Reading the surface around F134: design notes on a helical minibinder for a rubrerythrin-like protein

F134 is the residue to find first on this target: a large aromatic side chain on a helix, with L56 and P133 among its greasy neighbors. Around it the surface turns polar, with H55 and Q59 on one side and D49 and R145 on another. The target is a rubrerythrin diiron-binding domain-containing protein from Chloroflexota, and the binder is an 82-residue minibinder whose first two helices cover this site. Everything below, structures and changes in binding alike, is computed; none of it has been measured.

Target sequence: MNQQDRTIAALFDRLIRGEKATQTFYLRLSEMFAHEPRAAEVWWKLAADEASHIHLLEQAREGLTAEQLAAPADPEFLRVARNAAAHSPEEGLAQVQTLEDAYQLAHATEHTEFNAVFEVVISELFPVAVQRPFVRSQLQEHVDRLGALEPPEWRYSVVAKRGTEGEK

The starting binder sets F7, F10 and R14 of its first helix, and R22, D26, Y29, F30, N33, V34 and H37 of its second, against the target. It is the first baseline; a design predicted to bind better replaces it.

Starting binder sequence: LEDAIKFLLFAANRVFDAESERDFLDALYFASNVYDHFLEAVGLSDDDDSVDEVYELARGVLDEDEADRIADTVRKIRRARQ

A model of the two together, with the target as the first chain:
């Protein structure tokens, strides 16, 4: 139904799907760079952050009534969430040969309208007051984790593995 | 305080509801971050007294079963940090 595709419930569903896709993307990177513990730890933590984002979305949704969930969502938020769910970052994994490739893909993934919509939904539309500073802190730490992958010269030297029997 | 304790309970419930090792690790990671946020908000440090101190704060808001969940979760967090 067109109406059900435009609801607050639909917005939550799409945001959660977007977070799950990003979680899977980071879990794959953690596996691909398992031989480089420094990088693998960064990818693991980024994946764990995405799971935390899902928990926050689930908590916010659990606090809403059926009437609230059926209400219309902002069309721009729906557009952003729908676009993110349709274009998983996993699509770029086949092109990842070095840690630099993974870094660039992750950096692009983390600098999107999706993260802005997520923060608005959790902090402004459906806030729990004690959670707002937590959400802000966690989102900042999440973005900052890529800084542990400096310097770029090192990232060019780390090659992704494609499978256990094929790895170097 | 009450909202902070309820948020910590929410995180503890995710740990108890976990159905796989991956879900458990993710939930414990989330709970660990919520726990640190809670400690900062109430002016406590993460030390050997924390389980009992957090339990006592939780009992001011929650029933025994709920406070036990929080205490058990804090024990798991602290064990994982060692």
């Amino acid at each position: 139904m067109n109406q059900q595709d435009r609801t607050i419930a639909a917005l939550f569903d799409r945001l959660i799907r977007g977070e799950k896709a990003t979680q899977t993307f980071y879990l794959r990177l953690s596996e691909m760079f398992a031989h480089e513990p420094r990088a693998a730890e960064v990818w693991w933590k980024l994946a764990a952050d995405e799971a935390s984002h899902i928990h926050l979305l689930e908590q916010a949704r659990e606090g809403l009534t059926a009437e609230q969930l059926a209400a219309p969502a902002d069309p721009e938020f729906l557009r952003v969430a729908r676009n993110a769910a349709a274009h998983s970052p996993e699509e770029g994994l086949a092109q990842v040969q070095t840690l630099e490739d993974a870094y660039q893909l992750a950096h692009a993934t983390e600098h999107t309208e999706f993260n802005a919509v997520f923060e608005v939904v959790i902090s402004e539309l459906f806030p729990v007051a004690v959670q707002r500073p937590f959400v802000r802190s966690q989102l900042q730490e999440h973005v900052d984790r890529l800084g542990a992958l400096e310097p770029p010269e090192w990232r060019y030297s780390v090659v992704a593995k494609r499978g256990t029997e094929g790895e170097k | 305080l009450e909202d902070a304790i309820k948020f910590l309970l929410f995180a503890a419930n995710r740990v108890f509801d976990a159905e796989s090792e991956r879900d458990f690790l993710d939930a414990l990671y989330f709970a660990s971050n919520v726990y640190d946020h809670f400690l900062e908000a109430v002016g406590l440090s993460d030390d050997d007294d924390s389980v009992d101190e957090v339990y006592e704060l939780a009992r001011g808001v929650l029933d025994e079963d709920e406070a036990d969940r929080i205490a058990d979760t804090v024990r798991k967090i602290r064990r994982a940090r060692q």

Looked at A4L, F7Y and Y29F together. Predicted call: greatly reduces binding. In the baseline, F7 lies against target residues L56, Q59, V130, Q131 and F134, while Y29 covers W44, A48 and D49 and hydrogen-bonds to D49 and R145. The new complex has no reliable modelled pose, so its contacts can't be read. One likely factor is that phenylalanine lacks the hydroxyl tyrosine uses for hydrogen bonding. The baseline is unchanged.

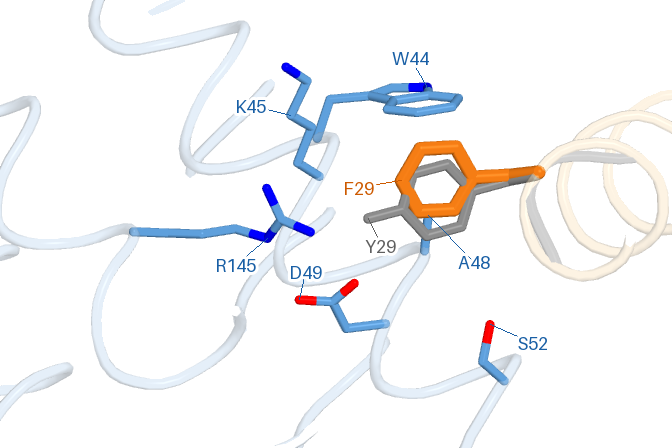
Y29F near target residues W44, D49 and R145, with the variant laid onto the earlier pose; the old side chain is gray, the new one orange and the target's residues blue. Throughout, dashed lines are the polar contacts of just the one model drawn; the discussion ignores those that don't recur across predictions.

Re: F10D on this binder, it is predicted to bind the target more tightly. F10, on helix 1, rests on H55 and Q59. D10 gives up that packing for a hydrogen bond to H55. The gain comes despite two losses nearby: F7 no longer touches Q59, and D26 drops its hydrogen bond to Q23. A small acidic side chain probably suits the polar, sometimes positively charged histidine better than a greasy ring does. This design becomes the baseline.

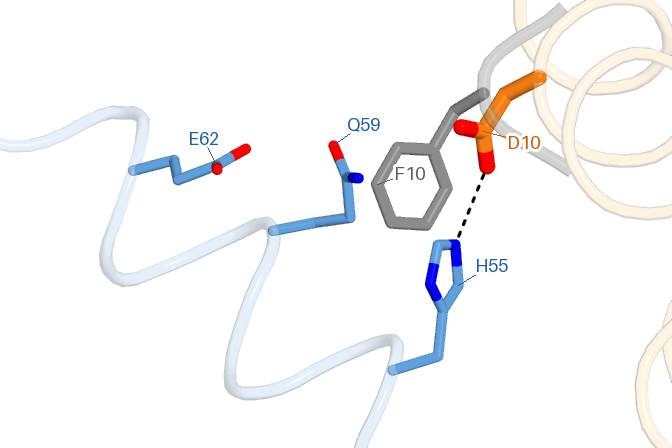
F10D beside target residues H55, Q59 and E62.

The entry for Y29L with H37A lists the predicted effect on binding as strongly unfavorable. L29 still finds packing, on Q23, L27, W44, A47 and A48, but the hydrogen bonds to D49 and R145 are gone. A37 keeps F134 and loses P133. The pose shifts; N33 now bonds to D49 and S52 and R14 to H55, while D3 leaves V130, F7 leaves L56 and R22 leaves L27. Leucine can fill space but can't replace tyrosine's polar contacts, which may be part of the cost. The baseline stays.

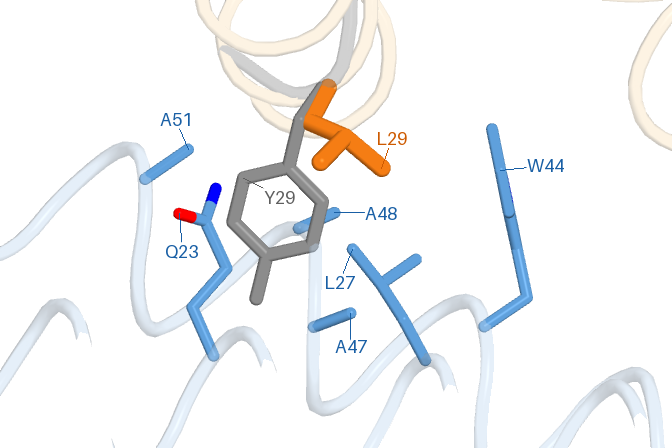
Y29L near target residues L27, W44 and A48, with the old binder laid onto the new pose.

If this binder is edited by R14L and F30R, it is predicted to bind the target much less strongly. In the baseline, R14 lies along H55, and F30 sits among S52, H55, L56 and F134. The variant's pose is too uncertain to say where either new side chain goes. Putting a charge where a ring met L56 and F134 is a plausible problem, though the two mutations can't be separated. The baseline stays.

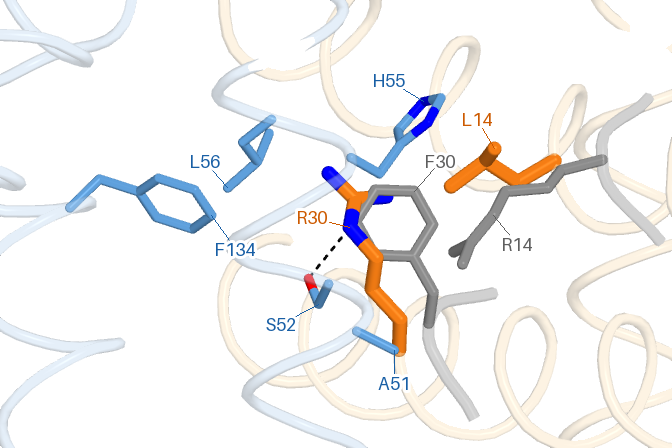
F30R and R14L near target residues S52, H55, L56 and F134.

Introduced into this binder, N33T and H37V are together a large predicted setback for binding. N33 packs on F134 and Q138 and hydrogen-bonds to Q138; H37, further along helix 2, covers P133 and F134. No trustworthy pose emerges for the pair. Valine is smaller than histidine and probably covers P133 and F134 less well, but the share of each mutation is unknown. The baseline stays.

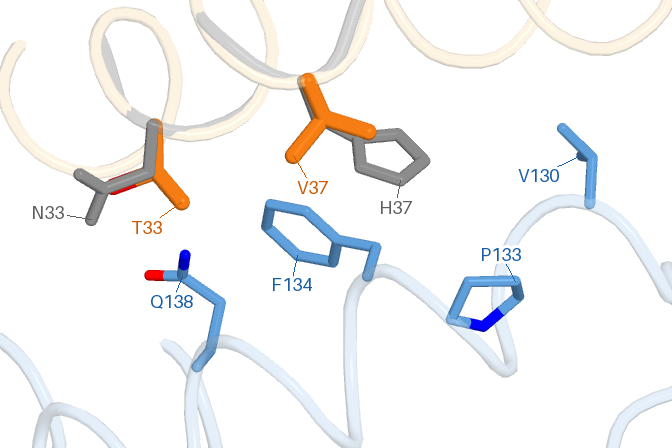
N33T and H37V near target residues P133, F134 and Q138, with the variant laid onto the earlier pose.

Looked at L1Y, D10G and Y29Q. Predicted call: greatly reduces binding. Position 1 has no lasting contact before or after. G10 loses the hydrogen bond to H55 and only grazes H55 and Q59. Q29 holds none of the contacts Y29 made with W44, A48, D49 and R145. R14 gains a hydrogen bond to S52 and R22 moves from L27 to W44, while D3 leaves V130 and D26 leaves A51. Glutamine is polar but has no aromatic ring, so it probably can't do both of tyrosine's jobs. The baseline stays.

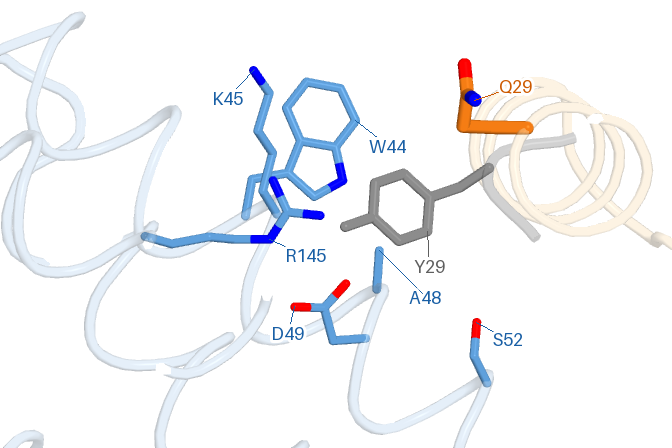
Y29Q near target residues W44, A48, D49 and R145.

Re: F7Y and R14W on this binder, the pair is predicted to bind the target more tightly. Y7 keeps its packing on Q131 and F134 but gives up L56. W14 holds H55, as R14 did, and adds A51. The broad tryptophan ring may account for that wider contact, but the mutations came together and neither can claim the gain. Both are carried into the new baseline.

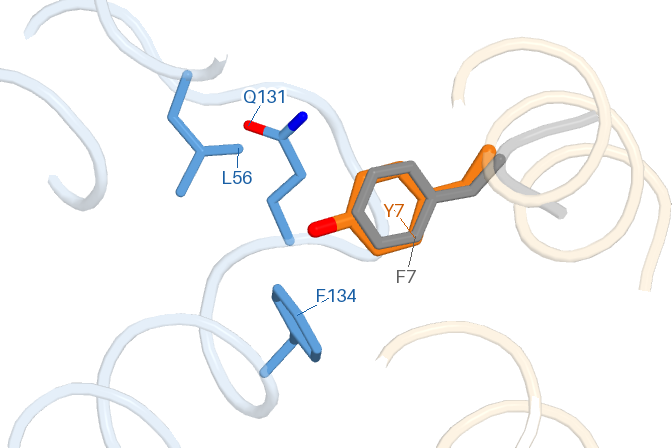
F7Y near target residues L56, Q131 and F134.

The entry for D3R, A4E and Y29S lists the predicted effect on binding as strongly unfavorable. At the start of helix 1, R3 packs on Q131 and E4 hydrogen-bonds to it, both new contacts. S29 is left with a light touch on A48, in place of tyrosine's packing and its bonds to D49 and R145. R22 also leaves L27, and F30 leaves F134. Serine is probably too small to fill the space tyrosine occupied. The baseline stays.

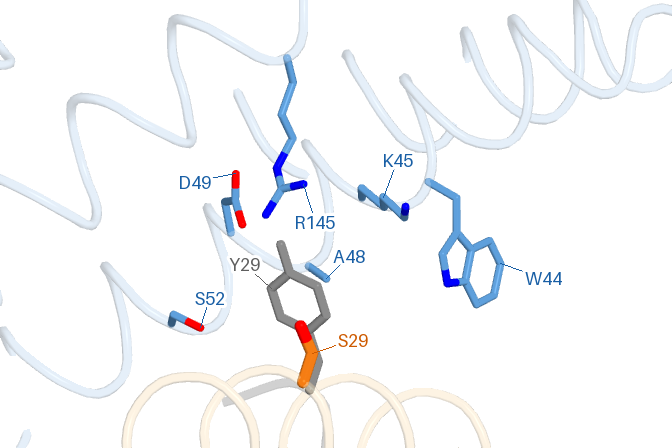
Y29S near target residues W44, A48, D49 and R145.

If this binder is edited by S45P, it is predicted to bind the target about as strongly. S45 sits in a loop away from the interface, and neither serine nor proline makes a lasting contact there. That distance probably explains the flat result. The mutation is not carried forward.

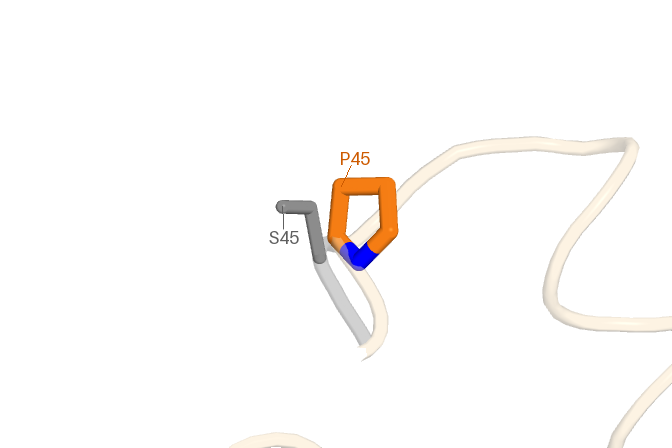
S45P in its loop, with no target residue close enough to draw.

Introduced into this binder, D3Y, Y29L and N33L are together a large predicted setback for binding. The binder settles in a different pose: Y3 lands on A40, E41 and W44, L29 on A129 and V130, and L33 on L56. The hydrogen bonds from Y29 to D49 and R145, and from N33 to Q138, are lost. Leucine's side chain can't form hydrogen bonds, so two polar anchors disappear at once, a likely contributor. The baseline stays.

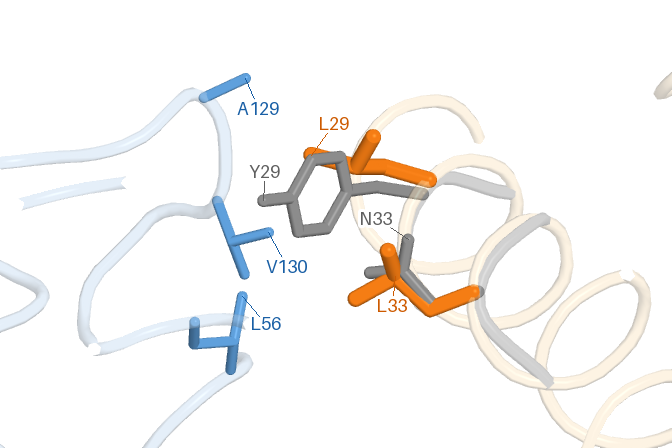
Y29L and N33L near target residues L56, A129 and V130, with the old binder laid onto the new pose.

Looked at Y7Q, W14R and F30M. Predicted call: greatly reduces binding. The baseline has Y7 on Q131 and F134, W14 on A51 and H55, and F30 on S52, H55, L56 and F134. The variant gives no dependable pose to compare. All three mutations remove an aromatic ring, and that combined loss is a reasonable suspect, though nothing here ranks the three. The baseline stays.

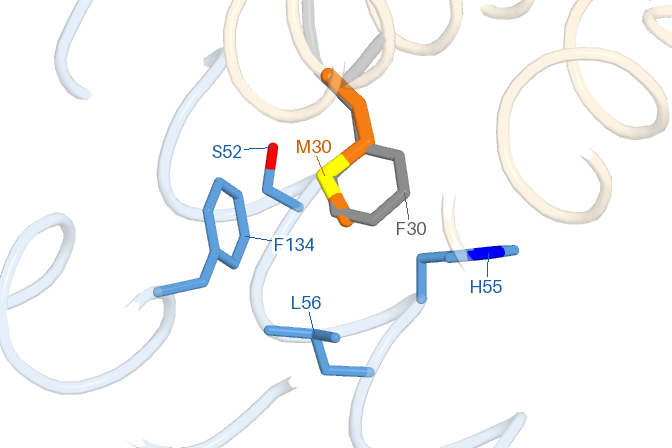
F30M near target residues S52, H55, L56 and F134, with the variant laid onto the earlier pose.

Re: D3E, W14H and R22I on this binder, the set is predicted to bind the target far more loosely. D3 only brushes V130 in the baseline, W14 covers A51 and H55, and R22 lies on L27. The new pose is unreliable, so the fate of these contacts is unknown. Histidine is smaller than tryptophan and may cover less of the A51 and H55 surface. The baseline stays.

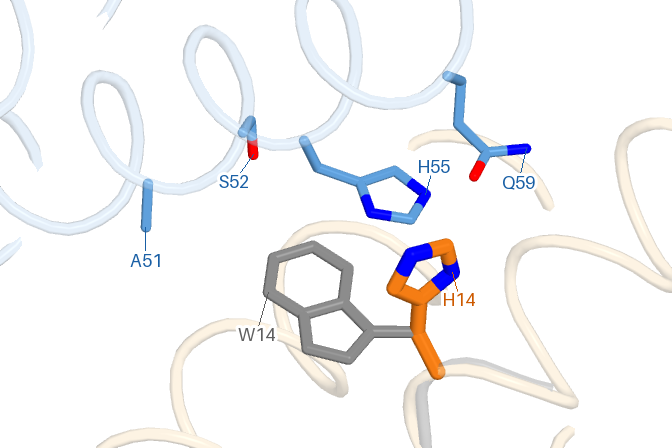
W14H near target residues A51, S52, H55 and Q59, with the variant laid onto the earlier pose.

The entry for A4L lists its predicted effect on binding as null. This helix 1 position has no lasting target contact as alanine and gains none as leucine, even with V130 and Q131 nearby. Extra greasy bulk that rests on nothing would be expected to add little. The baseline keeps A4.

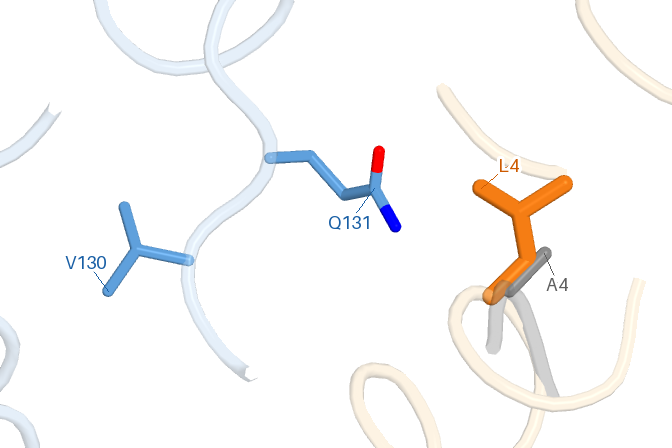
A4L near target residues V130 and Q131.

If this binder is edited by D10L, R22E and N33E, it is predicted to bind the target much less strongly. D10 bonds to H55 and packs on Q59, R22 rests on L27, and N33 both packs on and bonds to Q138 while touching F134. The modelled pose of the variant can't be trusted. Leucine can't replace the hydrogen bond to H55, which may matter, but the other two mutations are just as open to blame. The baseline stays.

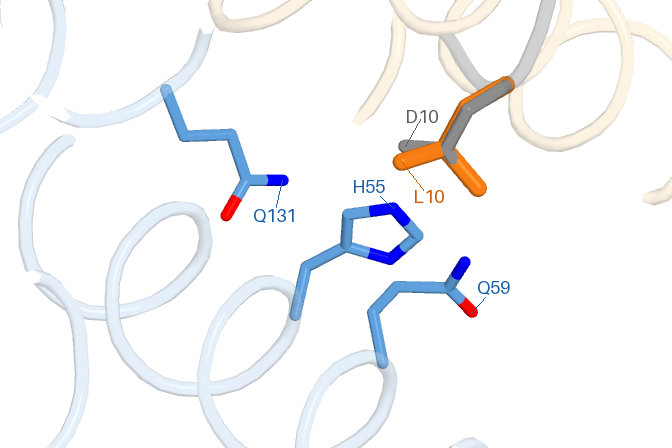
D10L near target residues H55, Q59 and Q131, with the variant laid onto the earlier pose.

Introduced into this binder, A4L, K6L and Y7F are together a predicted improvement for binding. L4 now packs on V130. F7 keeps Q131 and F134 and recovers L56, while H37 gains a hydrogen bond to the backbone of V130. L6, like K6, has no lasting target contact, so the contacts don't show what it adds. More greasy surface against L56 and V130 is the likeliest help, credited to the group. All three mutations enter the new baseline.

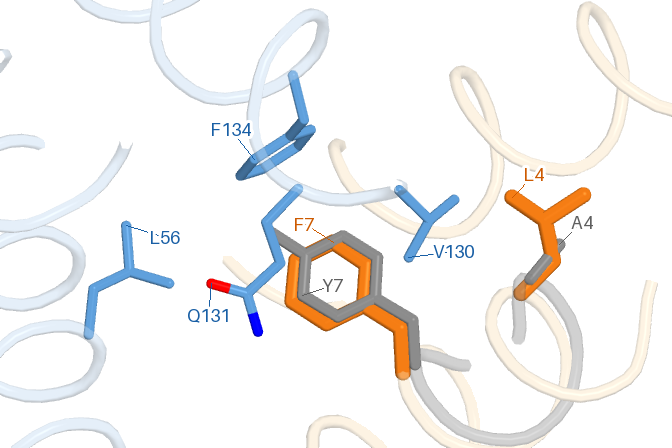
Y7F and A4L near target residues L56, V130, Q131 and F134.

Looked at D3E, D10F and W14Y. Predicted call: greatly reduces binding. E3 keeps V130 but loses V128. F10 still packs on H55 and Q59 without the hydrogen bonds D10 made to both. Y14 stays on H55, leaves A51 and bonds to E58. F7 gains Q59 and D26 regains its bond to Q23, so contacts are won as well as lost. Losing the acidic group beside H55 probably hurts, but the contacts alone don't explain so large a drop. The baseline stays.

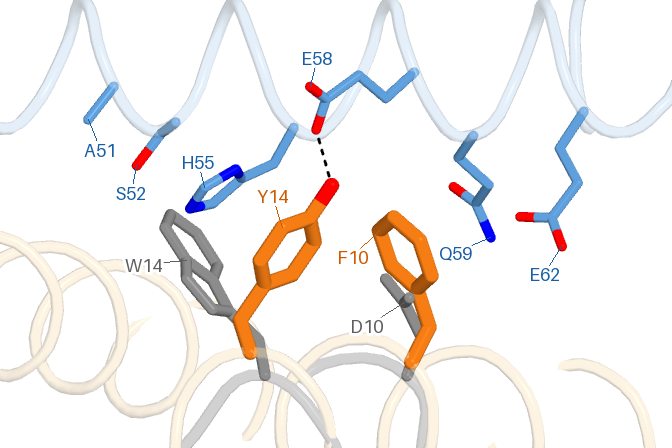
D10F and W14Y near target residues A51, H55, E58 and Q59.

Re: F7T and F30T on this binder, the pair is predicted to bind the target far more loosely. T7 packs on V130 and bonds to its backbone, but leaves L56, Q131 and F134. T30 keeps only S52. As the pose shifts, L4 moves from V130 to F134, W14 adds S52, Y29 adds K45, and D3 loses V128 and V130. Threonine is much smaller than phenylalanine, so the greasy patch is probably left poorly covered. The baseline stays.

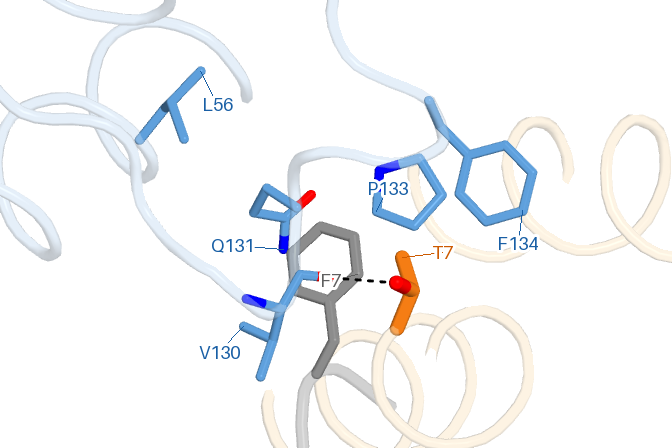
F7T near target residues L56, V130, Q131 and F134.

The entry for F7M, D10Y and R22L lists the predicted effect on binding as strongly unfavorable. M7 touches V130 and F134 but not L56 or Q131. Y10 keeps a hydrogen bond to H55, loses Q59, and reaches F126 and V128. L22 has no steady contact, where R22 had L27. The pose shifts too: Y29 bonds to the backbone of K45, D3 leaves V128, L4 leaves V130 and W14 leaves A51. Tyrosine is much bulkier than aspartate, and may be too large for this spot. The baseline stays.

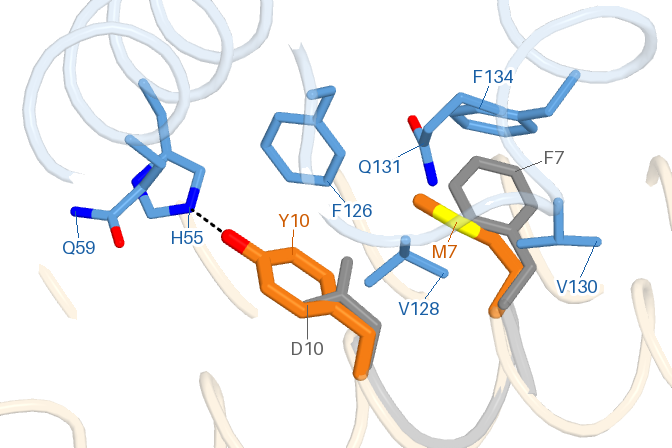
D10Y and F7M near target residues H55, Q59, V130 and F134, with the old binder laid onto the new pose.

The overall best is therefore the design that brought in A4L, K6L and Y7F. It differs from the start by A4L, K6L, F10D and R14W, with position 7 back to phenylalanine. It is predicted to bind far better than the start, with a confidently modelled interface.

Best binder sequence: LEDLILFLLDAANWVFDAESERDFLDALYFASNVYDHFLEAVGLSDDDDSVDEVYELARGVLDEDEADRIADTVRKIRRARQ

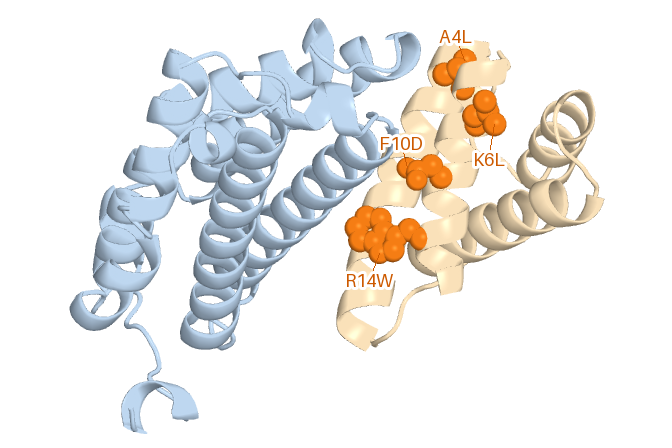
The whole complex, target pale blue and binder pale orange, with side chains that differ from the start as orange spheres.

What this target wants, as far as the predictions go, is a greasy, aromatic center with polar contacts placed around it. F30 and F7 supply the center, against L56 and F134. Every replacement of F30 (arginine, methionine, threonine) falls in a much weaker design, always with other mutations. Position 7 tolerates tyrosine in one improved design, but phenylalanine is in the best one; glutamine, threonine and methionine appear only in poor company.

Y29 looks like the key residue on the other side, since it combines a ring over W44 and A48 with hydrogen bonds to D49 and R145. Phenylalanine, leucine, glutamine and serine each lack part of that, and all land in much weaker designs, though never alone. N33 and H37 also look worth keeping, for Q138 and F134 and for P133, F134 and the V130 backbone, with the same caution about combined mutations.

Beside H55 and Q59, the predictions favor a small acidic residue: F10D is the one gain here that a single mutation earns by itself. Glycine, leucine, phenylalanine and tyrosine at position 10 all sit in losing sets. At position 14 they favor tryptophan over A51 and H55, and at position 22 arginine on L27, both on grouped evidence. L4 is useful only in context, neutral alone and part of a gain with K6L and Y7F. D3 is best left in place, and position 45 appears free to vary.

The predictions advise against putting charge or small polar groups in the F134 patch, trading Y29 for a side chain that does half its work, or changing several anchors at once. D26 and V34 were never varied, so their importance remains open.